# Editing an antibody against very short patch repair endonuclease

The target, very short patch repair endonuclease from Hyphomicrobiales: MRRVRRRDTAPELAVRRALRRLGVHYRLQGKELPGNPDIVNRRRKLALFVHGCFWHRHPGCRLSSTPKTRTEFWEAKFARNVERDRRAEIELTEGGWSVVVIWECQTKDFDRLLKDLSESLTTTIVSNAPNRG

The starting binder, an antibody Fv: VH: QVQLVQSGAEVKKPGASVKVSCKASGYTFTDYYMNWVRQAPRQGLEWMGMINPKSGNTRYAQKFKDRVTMTRDTSTSTVYMELSSLRSEDTAVYYCARTSGKGNSLDSLLYWGQGTLVTVSS VL: DIVMTQTPLSLSVTPGQPASISCRSSESPKNQFGVTFLYWYLHKPGQPPQLLIYLVLNRESGVPDRFSGSGSGTDFTLKISRVEAEDVGVYYCMQNLGNRRTFGGGTKVEIK

Modelled complex:
Amino acid sequence: MRRVRRRDTAPELAVRRALRRLGVHYRLQGKELPGNPDIVNRRRKLALFVHGCFWHRHPGCRLSSTPKTRTEFWEAKFARNVERDRRAEIELTEGGWSVVVIWECQTKDFDRLLKDLSESLTTTIVSNAPNRG
Amino acid sequence: QVQLVQSGAEVKKPGASVKVSCKASGYTFTDYYMNWVRQAPRQGLEWMGMINPKSGNTRYAQKFKDRVTMTRDTSTSTVYMELSSLRSEDTAVYYCARTSGKGNSLDSLLYWGQGTLVTVSS
Amino acid sequence: DIVMTQTPLSLSVTPGQPASISCRSSESPKNQFGVTFLYWYLHKPGQPPQLLIYLVLNRESGVPDRFSGSGSGTDFTLKISRVEAEDVGVYYCMQNLGNRRTFGGGTKVEIK
């Protein structure tokens, strides 16, 4: 029987390795937070999600294709997933959290992931005073 | 193939202005921040500022903020740096440099122009 | 602004031997999430500056693996495991915390 992993997937492991490479501290799983972020930093109020492109509907991504059979079933399922993600992001943002999404397709090339992740961690810091001393 | 081609060398007198151009090709011009960096003789590299070609928004190093103006022309994919009230210490090679990542002002400077020598002498 | 101080000012290295360049910042170029915005450039004679290392320790594509970066806090190091003739030039560290880029004073590397 093949084990189905719900945690520690290949994309999640890649993101953790990239965070360690960048020197970013984190803890796993924010179970008490909206949407159960895969990676959190509570002191810095960072909530990071590693999304599968198919299930979470990565816009403009070829991994986010729509099955041609059972169209009504899949459209309803995708709509529920997208709404759940949207609600979680809103609730976290209203609670003062910085929300970062890393898509599965961004984890395929580690050097690209490092650059994308470092960009995401800078673009979500808008108004707070950075570590300028 | 990303290419940044700058205007030719210039000689100016103190108190004048200089406008250096940087024409971009090989990529979507409005997707990447453009920076200007100079090097005076026997000195290190010095960042002068940056421009977002999409919006035209700029940020200047404090040292230059009262004398530098950066603009762009999206129809020609060209960025300009104008430095006014020139002094002899402004004699330098001026470089344009594009960020590595799309839309990220904090990214590394990956692609550089060939440099433009500006000489300020009386 | 964050002041970047490089040592030594110059190195004269026998081909095939290692070289090490230090960069010290007046304050850590680390943002609130722990990302450190520290970069290394090489300025060869007659060429524009060339990116070598981004975000402390990551080699840019096409940069030989003899180049490596390390460091944390305010102290950073660029190492060349075996210096070659093509490595001659002036090396600069650069920080970019908060879109206020500052460079170190440079370290000239020569072959003796």
């Amino acid at each position: 029987m093949r084990r189905v992993r719900r945690r520690d997937t290949a994309p999640e492991l890649a993101v953790r390795r990239a965070l360690r490479r960048l020197g970013v501290h984190y803890r796993l799983q924010g179970k008490e937070l909206p949407g159960n972020p895969d990676i959190v930093n509570r002191r810095r109020k960072l909530a990071l999600f590693v999304h599968g492109c198919f299930w979470h509907r990565h816009p403009g991504c070829r991994l986010s294709s729509t099955p041609k059979t059972r169209t009504e079933f899949w459209e309803a399922k995708f709509a529920r997933n997208v709404e759940r993600d949207r609600r979680a992001e809103i609730e976290l943002t209203e609670g003062g959290w910085s929300v970062v999404v890393i898509w599965e397709c961004q984890t395929k090339d580690f050097d690209r992931l490092l650059k994308d992740l470092s960009e995401s961690l800078t673009t979500t810091i808008v108004s707070n005073a950075p570590n300028r001393g | 193939q990303v290419q940044l081609v700058q205007s030719g060398a210039e000689v100016k007198k103190p108190g004048a202005s200089v406008k250096v151009s940087c024409k971009a090709s090989g990529y979507t011009f409005t997707d990447y921040y453009m920076n200007w960096v100079r090097q005076a003789p026997r000195q290190g590299l010095e960042w002068m500022g940056m421009i977002n070609p999409k919006s035209g928004n700029t940020r200047y190093a404090q040292k230059f903020k009262d004398r530098v103006t950066m603009t762009r022309d999206t129809s020609t994919s060209t960025v300009y740096m104008e430095l006014s009230s020139l002094r002899s210490e402004d004699t330098a090679v001026y470089y344009c440099a594009r960020t590595s990542g799309k839309g990220n002002s904090l990214d590394s400077l990956l692609y550089w122009g060939q440099g433009t020598l500006v000489t300020v002498s009386s | 602004d964050i002041v970047m101080t490089q040592t030594p000012l110059s190195l004269s290295v026998t081909p095939g031997q290692p070289a090490s360049i230090s960069c010290r910042s007046s304050e850590s170029p680390k943002n609130q999430f722990g990302v450190t915005f520290l970069y290394w450039y090489l300025h060869k004679p007659g060429q524009p500056p060339q990116l070598l290392i981004y975000l402390v320790l990551n080699r840019e594509s096409g940069v030989p693996d003899r180049f490596s970066g390390s460091g944390s806090g305010t102290d950073f190091t660029l190492k060349i495991s075996r210096v070659e003739a093509e490595d001659v030039g002036v090396y600069y560290c650069m920080q970019n915390l908060g879109n206020r880029r500052t460079f170190g004073g440079g370290t000239k590397v020569e072959i003796k």

Every structure and binding change here is a computer prediction, not a laboratory observation. Binder residues are marked VH or VL and numbered sequentially along each chain, without an antibody numbering scheme.

The site centres on a helix near the target's C-terminus. At the start, CDR-H3 rests against target E119 and T122, while CDR-L1 covers target L121 and nearby R44, L46, S98 and I125. CDR-L2 reaches target R21, L22 and K115. Each variant is built on the current lead and compared with it.

## CDR-H3 and the neighbouring VL loops

Is VH G103T with VL G34K an upgrade over the starting design?

Result: No, it is a predicted downgrade. VH G103 only brushes target E119, and VL G34 lies lightly against target L22, G23 and V24. The variant cannot be placed reliably on the target, so its contacts are unknown. Glycine fits tight spaces and unusual turns, and a lysine might be repelled by nearby target R44, but either edit could be responsible. Both are dropped.

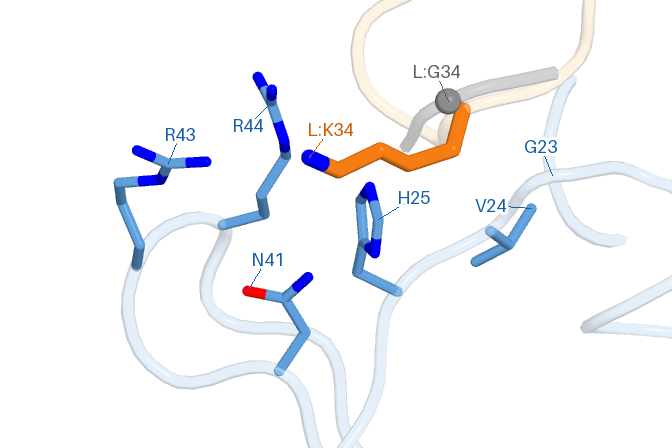
VL G34K laid onto the earlier pose near target G23, V24 and R44, with the old side chain gray, the new one orange and target residues blue. Throughout, dashed lines are the polar contacts of just the one model drawn; only those that persist from model to model count as bonds in the text.

Before VL T36I with VL G98N goes on an order sheet, does the pair hurt binding?

Result: No, it is predicted to help. VL position 36 has no stable contact as threonine or isoleucine, and VL position 98 gives up a faint touch on target R132. The binder shifts, and VL F37 loses its packing against target T122. These contacts do not explain the gain, which may come from altered loop shape. Both edits enter the current lead.

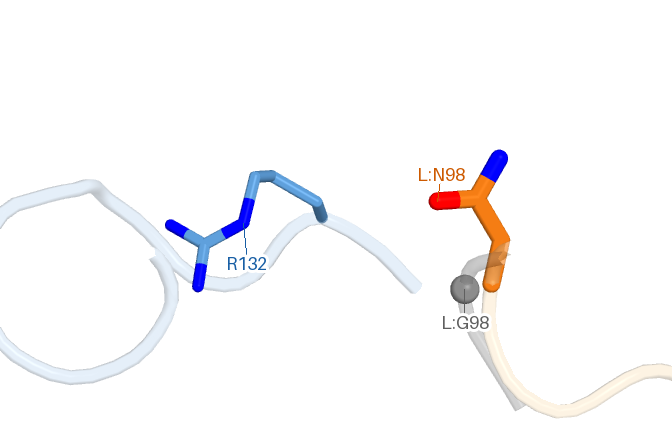
VL G98N with target R132.

Could VH D107L boost affinity for the target?

Result: No, predicted binding falls sharply. The aspartate makes no lasting contact, and the leucine variant has no dependable pose, so no lost interaction accounts for the drop. In this setting, the swap may disturb the shape of CDR-H3. The current lead stands.

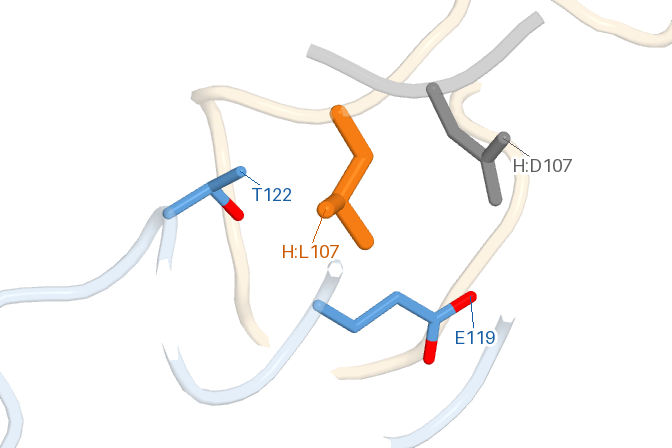
VH D107L with target E119 and T122.

Is the combination of VH R59P, VH L106N and VL Y54N a gain, a loss or neutral for binding?

Result: A predicted loss. In the current lead, VH L106 rests on target T122. Framework residue VL Y54 lies against target D111, L114 and K115 and hydrogen-bonds to D111. Asparagine offers much less nonpolar surface at either position. VH R59 has no regular partner on the target, though proline could strain its backbone. With the variant's placement uncertain, any of these could matter, and none is kept.

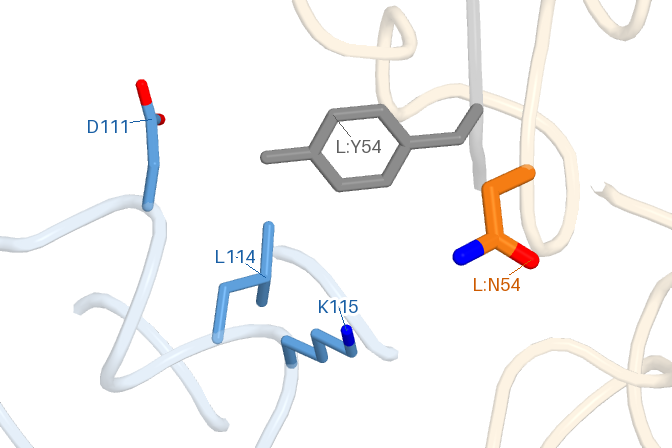
VL Y54N with target D111, L114 and K115.

## The VL surface, from target K115 to T122

How does VL F37L with VL N96S look for binding?

Result: Promising, as predicted binding improves. VL F37 only grazes target T122, whereas the smaller leucine settles against it. VL position 96 has no steady contact before or after. As the pose shifts, VL L55 also meets T122, and VH N104 trades packing on target E119 for a hydrogen bond to T122.

There are apparent costs: VH L106 leaves T122, VL F33 leaves target R44, and VL K30 approaches that like-charged arginine. A better fit around the threonine, which offers both a methyl and a hydroxyl group, plausibly outweighs them. Both edits carry forward and share the credit.

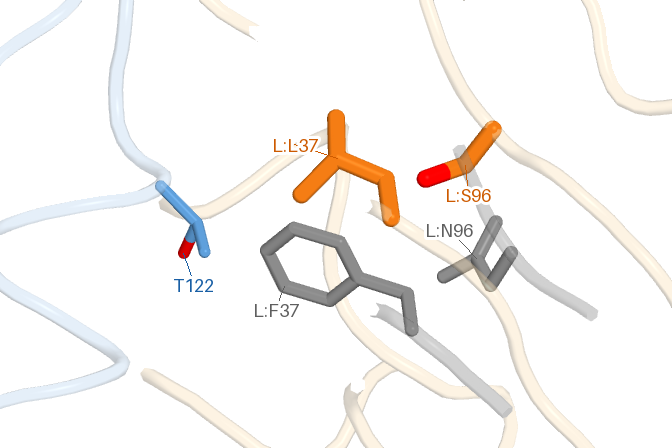
VL F37L and VL N96S with target T122.

What does VL F33E do to the strength of the complex?

Result: It is predicted to weaken it greatly. The phenylalanine ring sits against target L46, S98 and L121, a largely nonpolar patch. Glutamate would put a charge beside those leucines, where shedding water is probably costly, and the variant finds no convincing pose. VL F33 stays.

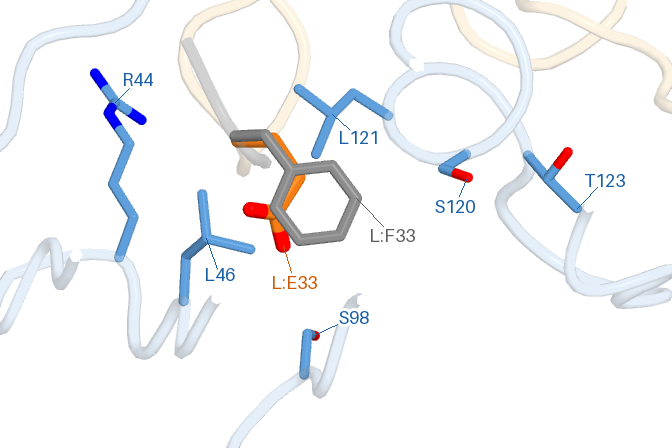
VL F33E laid onto the earlier pose, with target R44, L46, S98 and L121.

Is VL N99D an upgrade over the current lead?

Result: No, the prediction is a sideways move. Neither asparagine nor the similarly shaped aspartate holds a contact with the target here, so the added charge probably stays in water. The current lead keeps VL N99.

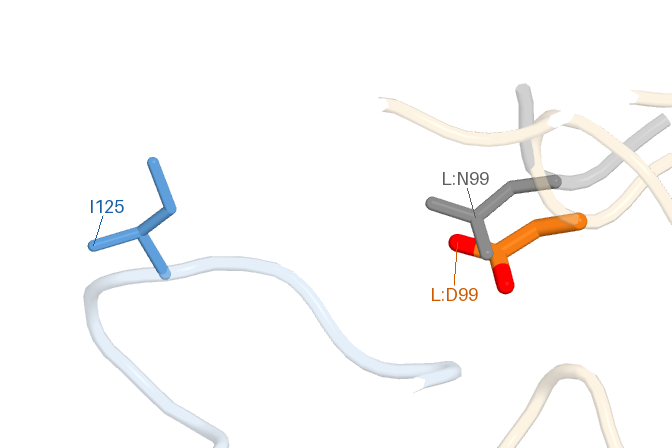
VL N99D with target I125.

Would VL Q32G together with VL F33S hurt binding?

Result: Yes, predicted binding suffers badly. VL Q32 only skims target R44 and T123, while VL F33 covers target L46, S98 and L121. No reliable pose emerges. Serine is probably too small and polar to replace the ring, though the new glycine may also loosen the loop. Neither edit is kept.

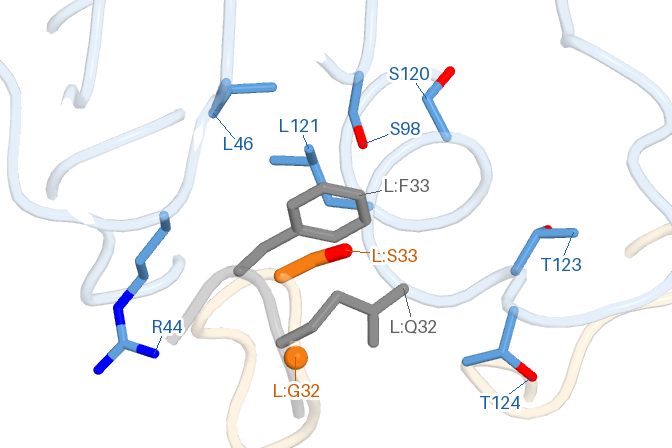
VL F33S and VL Q32G laid onto the earlier pose, with target R44, L46, S98, L121 and T123.

Could VL E60A boost the binder's affinity?

Result: Yes, it is expected to. VL E60 forms a salt bridge with target K115, and alanine makes no stable contact in its place. The binder moves, and VH S105 takes over from VH N104 in hydrogen-bonding to target T122. VL Y54 stops packing against K115, as does VL N58 against target L114.

An exposed salt bridge often contributes little because water already satisfies both charges. Releasing this one may permit a better overall fit, although the contacts alone do not establish that. VL E60A joins the current lead.

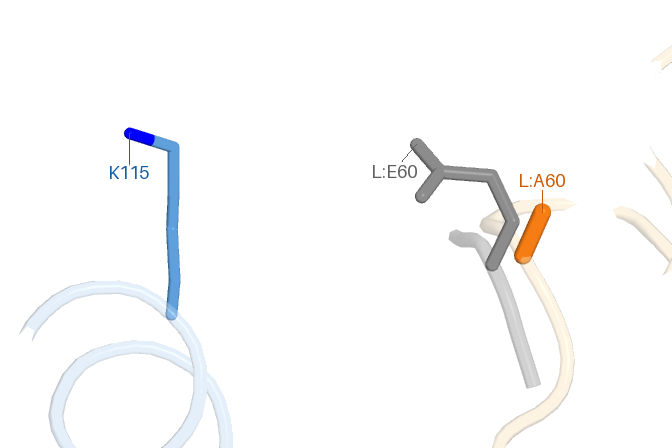
VL E60A with target K115.

Should VL V35T with VL N98D be labelled a gain, a loss or neutral?

Result: A large predicted loss. VL V35 sits at the edge of target L22, V24 and L121, and VL N98 just reaches target N128. Threonine resembles valine in shape but would bring a hydroxyl into greasy surroundings, while aspartate adds a charge. The old contacts are faint and the new pose is unresolved, so the cause remains open. Both edits are dropped.

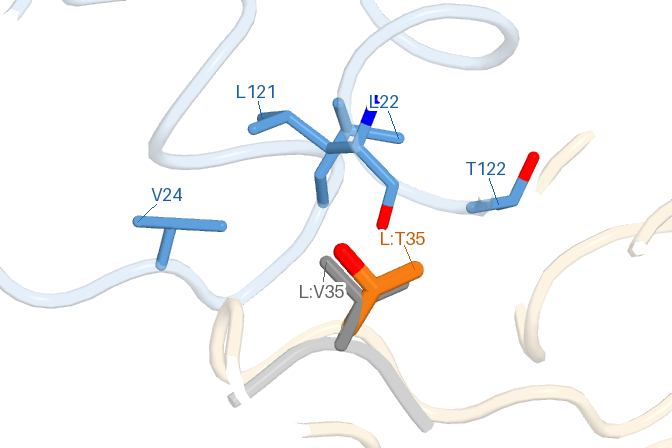
VL V35T laid onto the earlier pose, with target L22, V24, L121 and T122.

## The VH loops and the tip of CDR-L1

How do VH G103K, VH D107L and VH L110D look together?

Result: Promising, with better computed binding. Where VH D107 scarcely reaches target T122, leucine packs against it. VH K103 brushes target T123 and T124, where the glycine had no steady contact, and VH position 110 remains without one. The pose shifts, and VH S105 loses its hydrogen bond to T122. Along the target's tail, VH Y33 now rests on V126, while VH N57 hydrogen-bonds to the V126 backbone and lies against N128.

VH D107L fares very poorly alone in an earlier lead, so its effect seems to depend on context. Its companion edits, or the VL edits adopted in between, may let the leucine fit. All three carry forward.

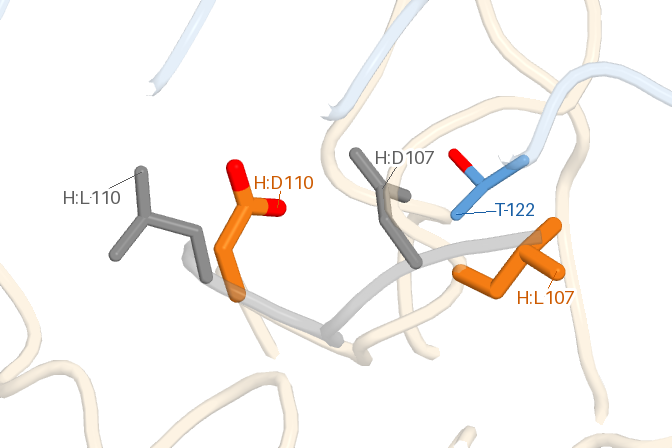
VH D107L and VH L110D with target T122.

What do VH N57W, VL G34Q and VL L55T do to the strength of the complex?

Result: They weaken it severely in the prediction, leaving no trustworthy pose. Bulky tryptophan is unlikely to reproduce the hydrogen bond from VH N57 to target V126 or its fit against N128. Threonine shortens the reach of VL L55 toward target T122. Glutamine may crowd the spot where VL G34 skims target L22, G23 and R44. These effects cannot be separated, and the current lead is unchanged.

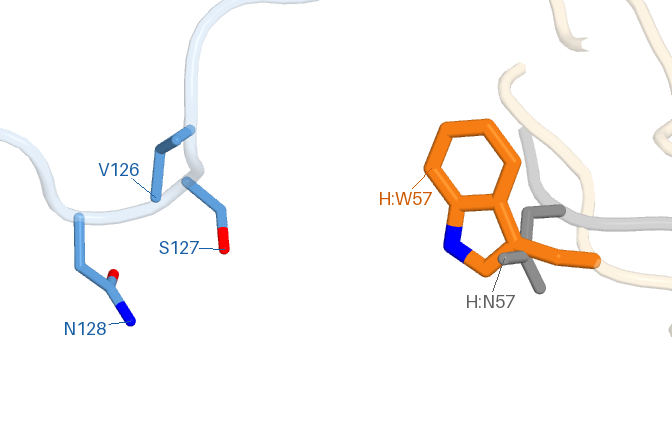
VH N57W with target V126, S127 and N128.

Is VL F33A an upgrade for binding?

Result: No, it is a steep predicted downgrade. Alanine removes the ring that covers target L46, S98 and L121, and the variant cannot be placed with confidence. Since alanine adds neither charge nor polarity, the patch seems to need the ring's bulk as well as its nonpolar character. VL F33 stays.

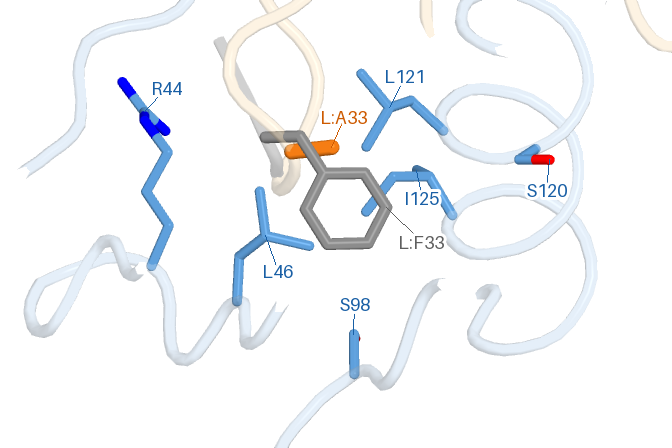
VL F33A with target R44, L46, S98, L121 and I125.

Before VH L106P with VL G34R is ordered, is there any harm to binding?

Result: Yes, modelled binding suffers heavily. In the current lead, VH L106 lies along target K115, S118 and E119 and makes a backbone hydrogen bond to T122. Proline would shrink that surface and constrain the backbone. Arginine at VL position 34 would add bulk and positive charge near target R44. Either could explain the drop, but there is no reliable pose to check, and both edits are discarded.

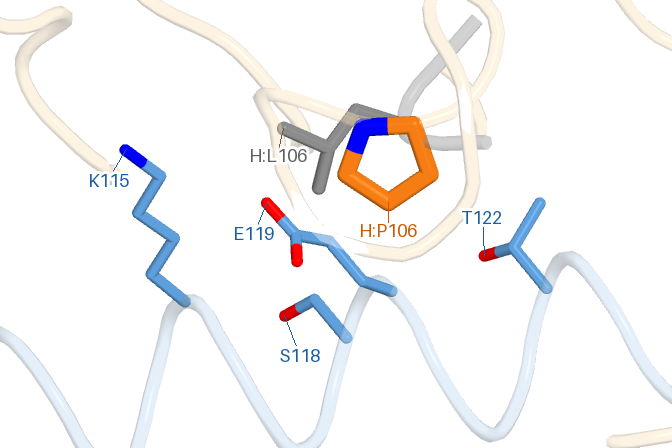
VH L106P with target K115, S118, E119 and T122.

## The whole interface

The best design overall: VH: QVQLVQSGAEVKKPGASVKVSCKASGYTFTDYYMNWVRQAPRQGLEWMGMINPKSGNTRYAQKFKDRVTMTRDTSTSTVYMELSSLRSEDTAVYYCARTSGKKNSLLSLDYWGQGTLVTVSS VL: DIVMTQTPLSLSVTPGQPASISCRSSESPKNQFGVILLYWYLHKPGQPPQLLIYLVLNRASGVPDRFSGSGSGTDFTLKISRVEAEDVGVYYCMQSLNNRRTFGGGTKVEIK

It carries VH G103K, D107L and L110D, along with VL T36I, F37L, E60A, N96S and G98N. Its predicted binding is far better than that of the starting design, and its interface is modelled with moderate confidence.

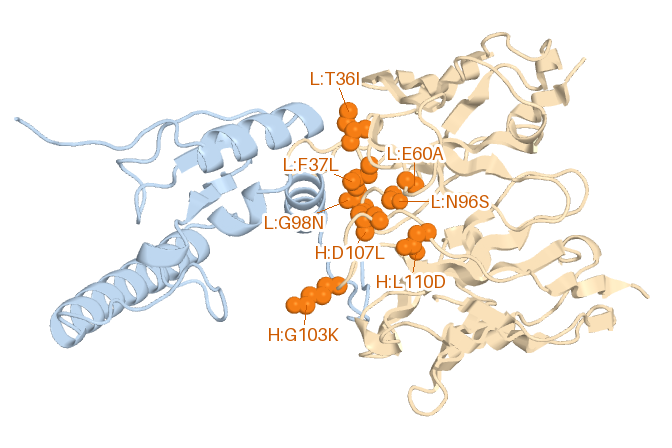
The final complex, with the target pale blue, the binder pale orange and side chains that differ from the start as orange spheres.

What does this target want? Most clearly, the predictions favor a large nonpolar side chain against target L46, S98 and L121. VL F33 supplies it, and every replacement tried fares far worse. They also favor aliphatic packing around target T122, provided by VL L37, VL L55 and VH L107, with VH L106 along the helix and VL V35 against target L121. The support for these comes from combined edits, and VH L107 is favored only in its later setting.

Along the target's tail, the favored design uses small polar side chains. VH N104 hydrogen-bonds to target T124, VL N99 to T124 and the I125 backbone, and VH N57 to the V126 backbone, while the ring of VH Y33 covers V126. The salt bridge to target K115 appears dispensable, with alanine preferred at VL position 60.

The predictions argue against small or charged residues at VL position 33. More tentatively, they discourage replacing VH L106 or enlarging VL G34, since every variant that does so loses ground, though always alongside other edits.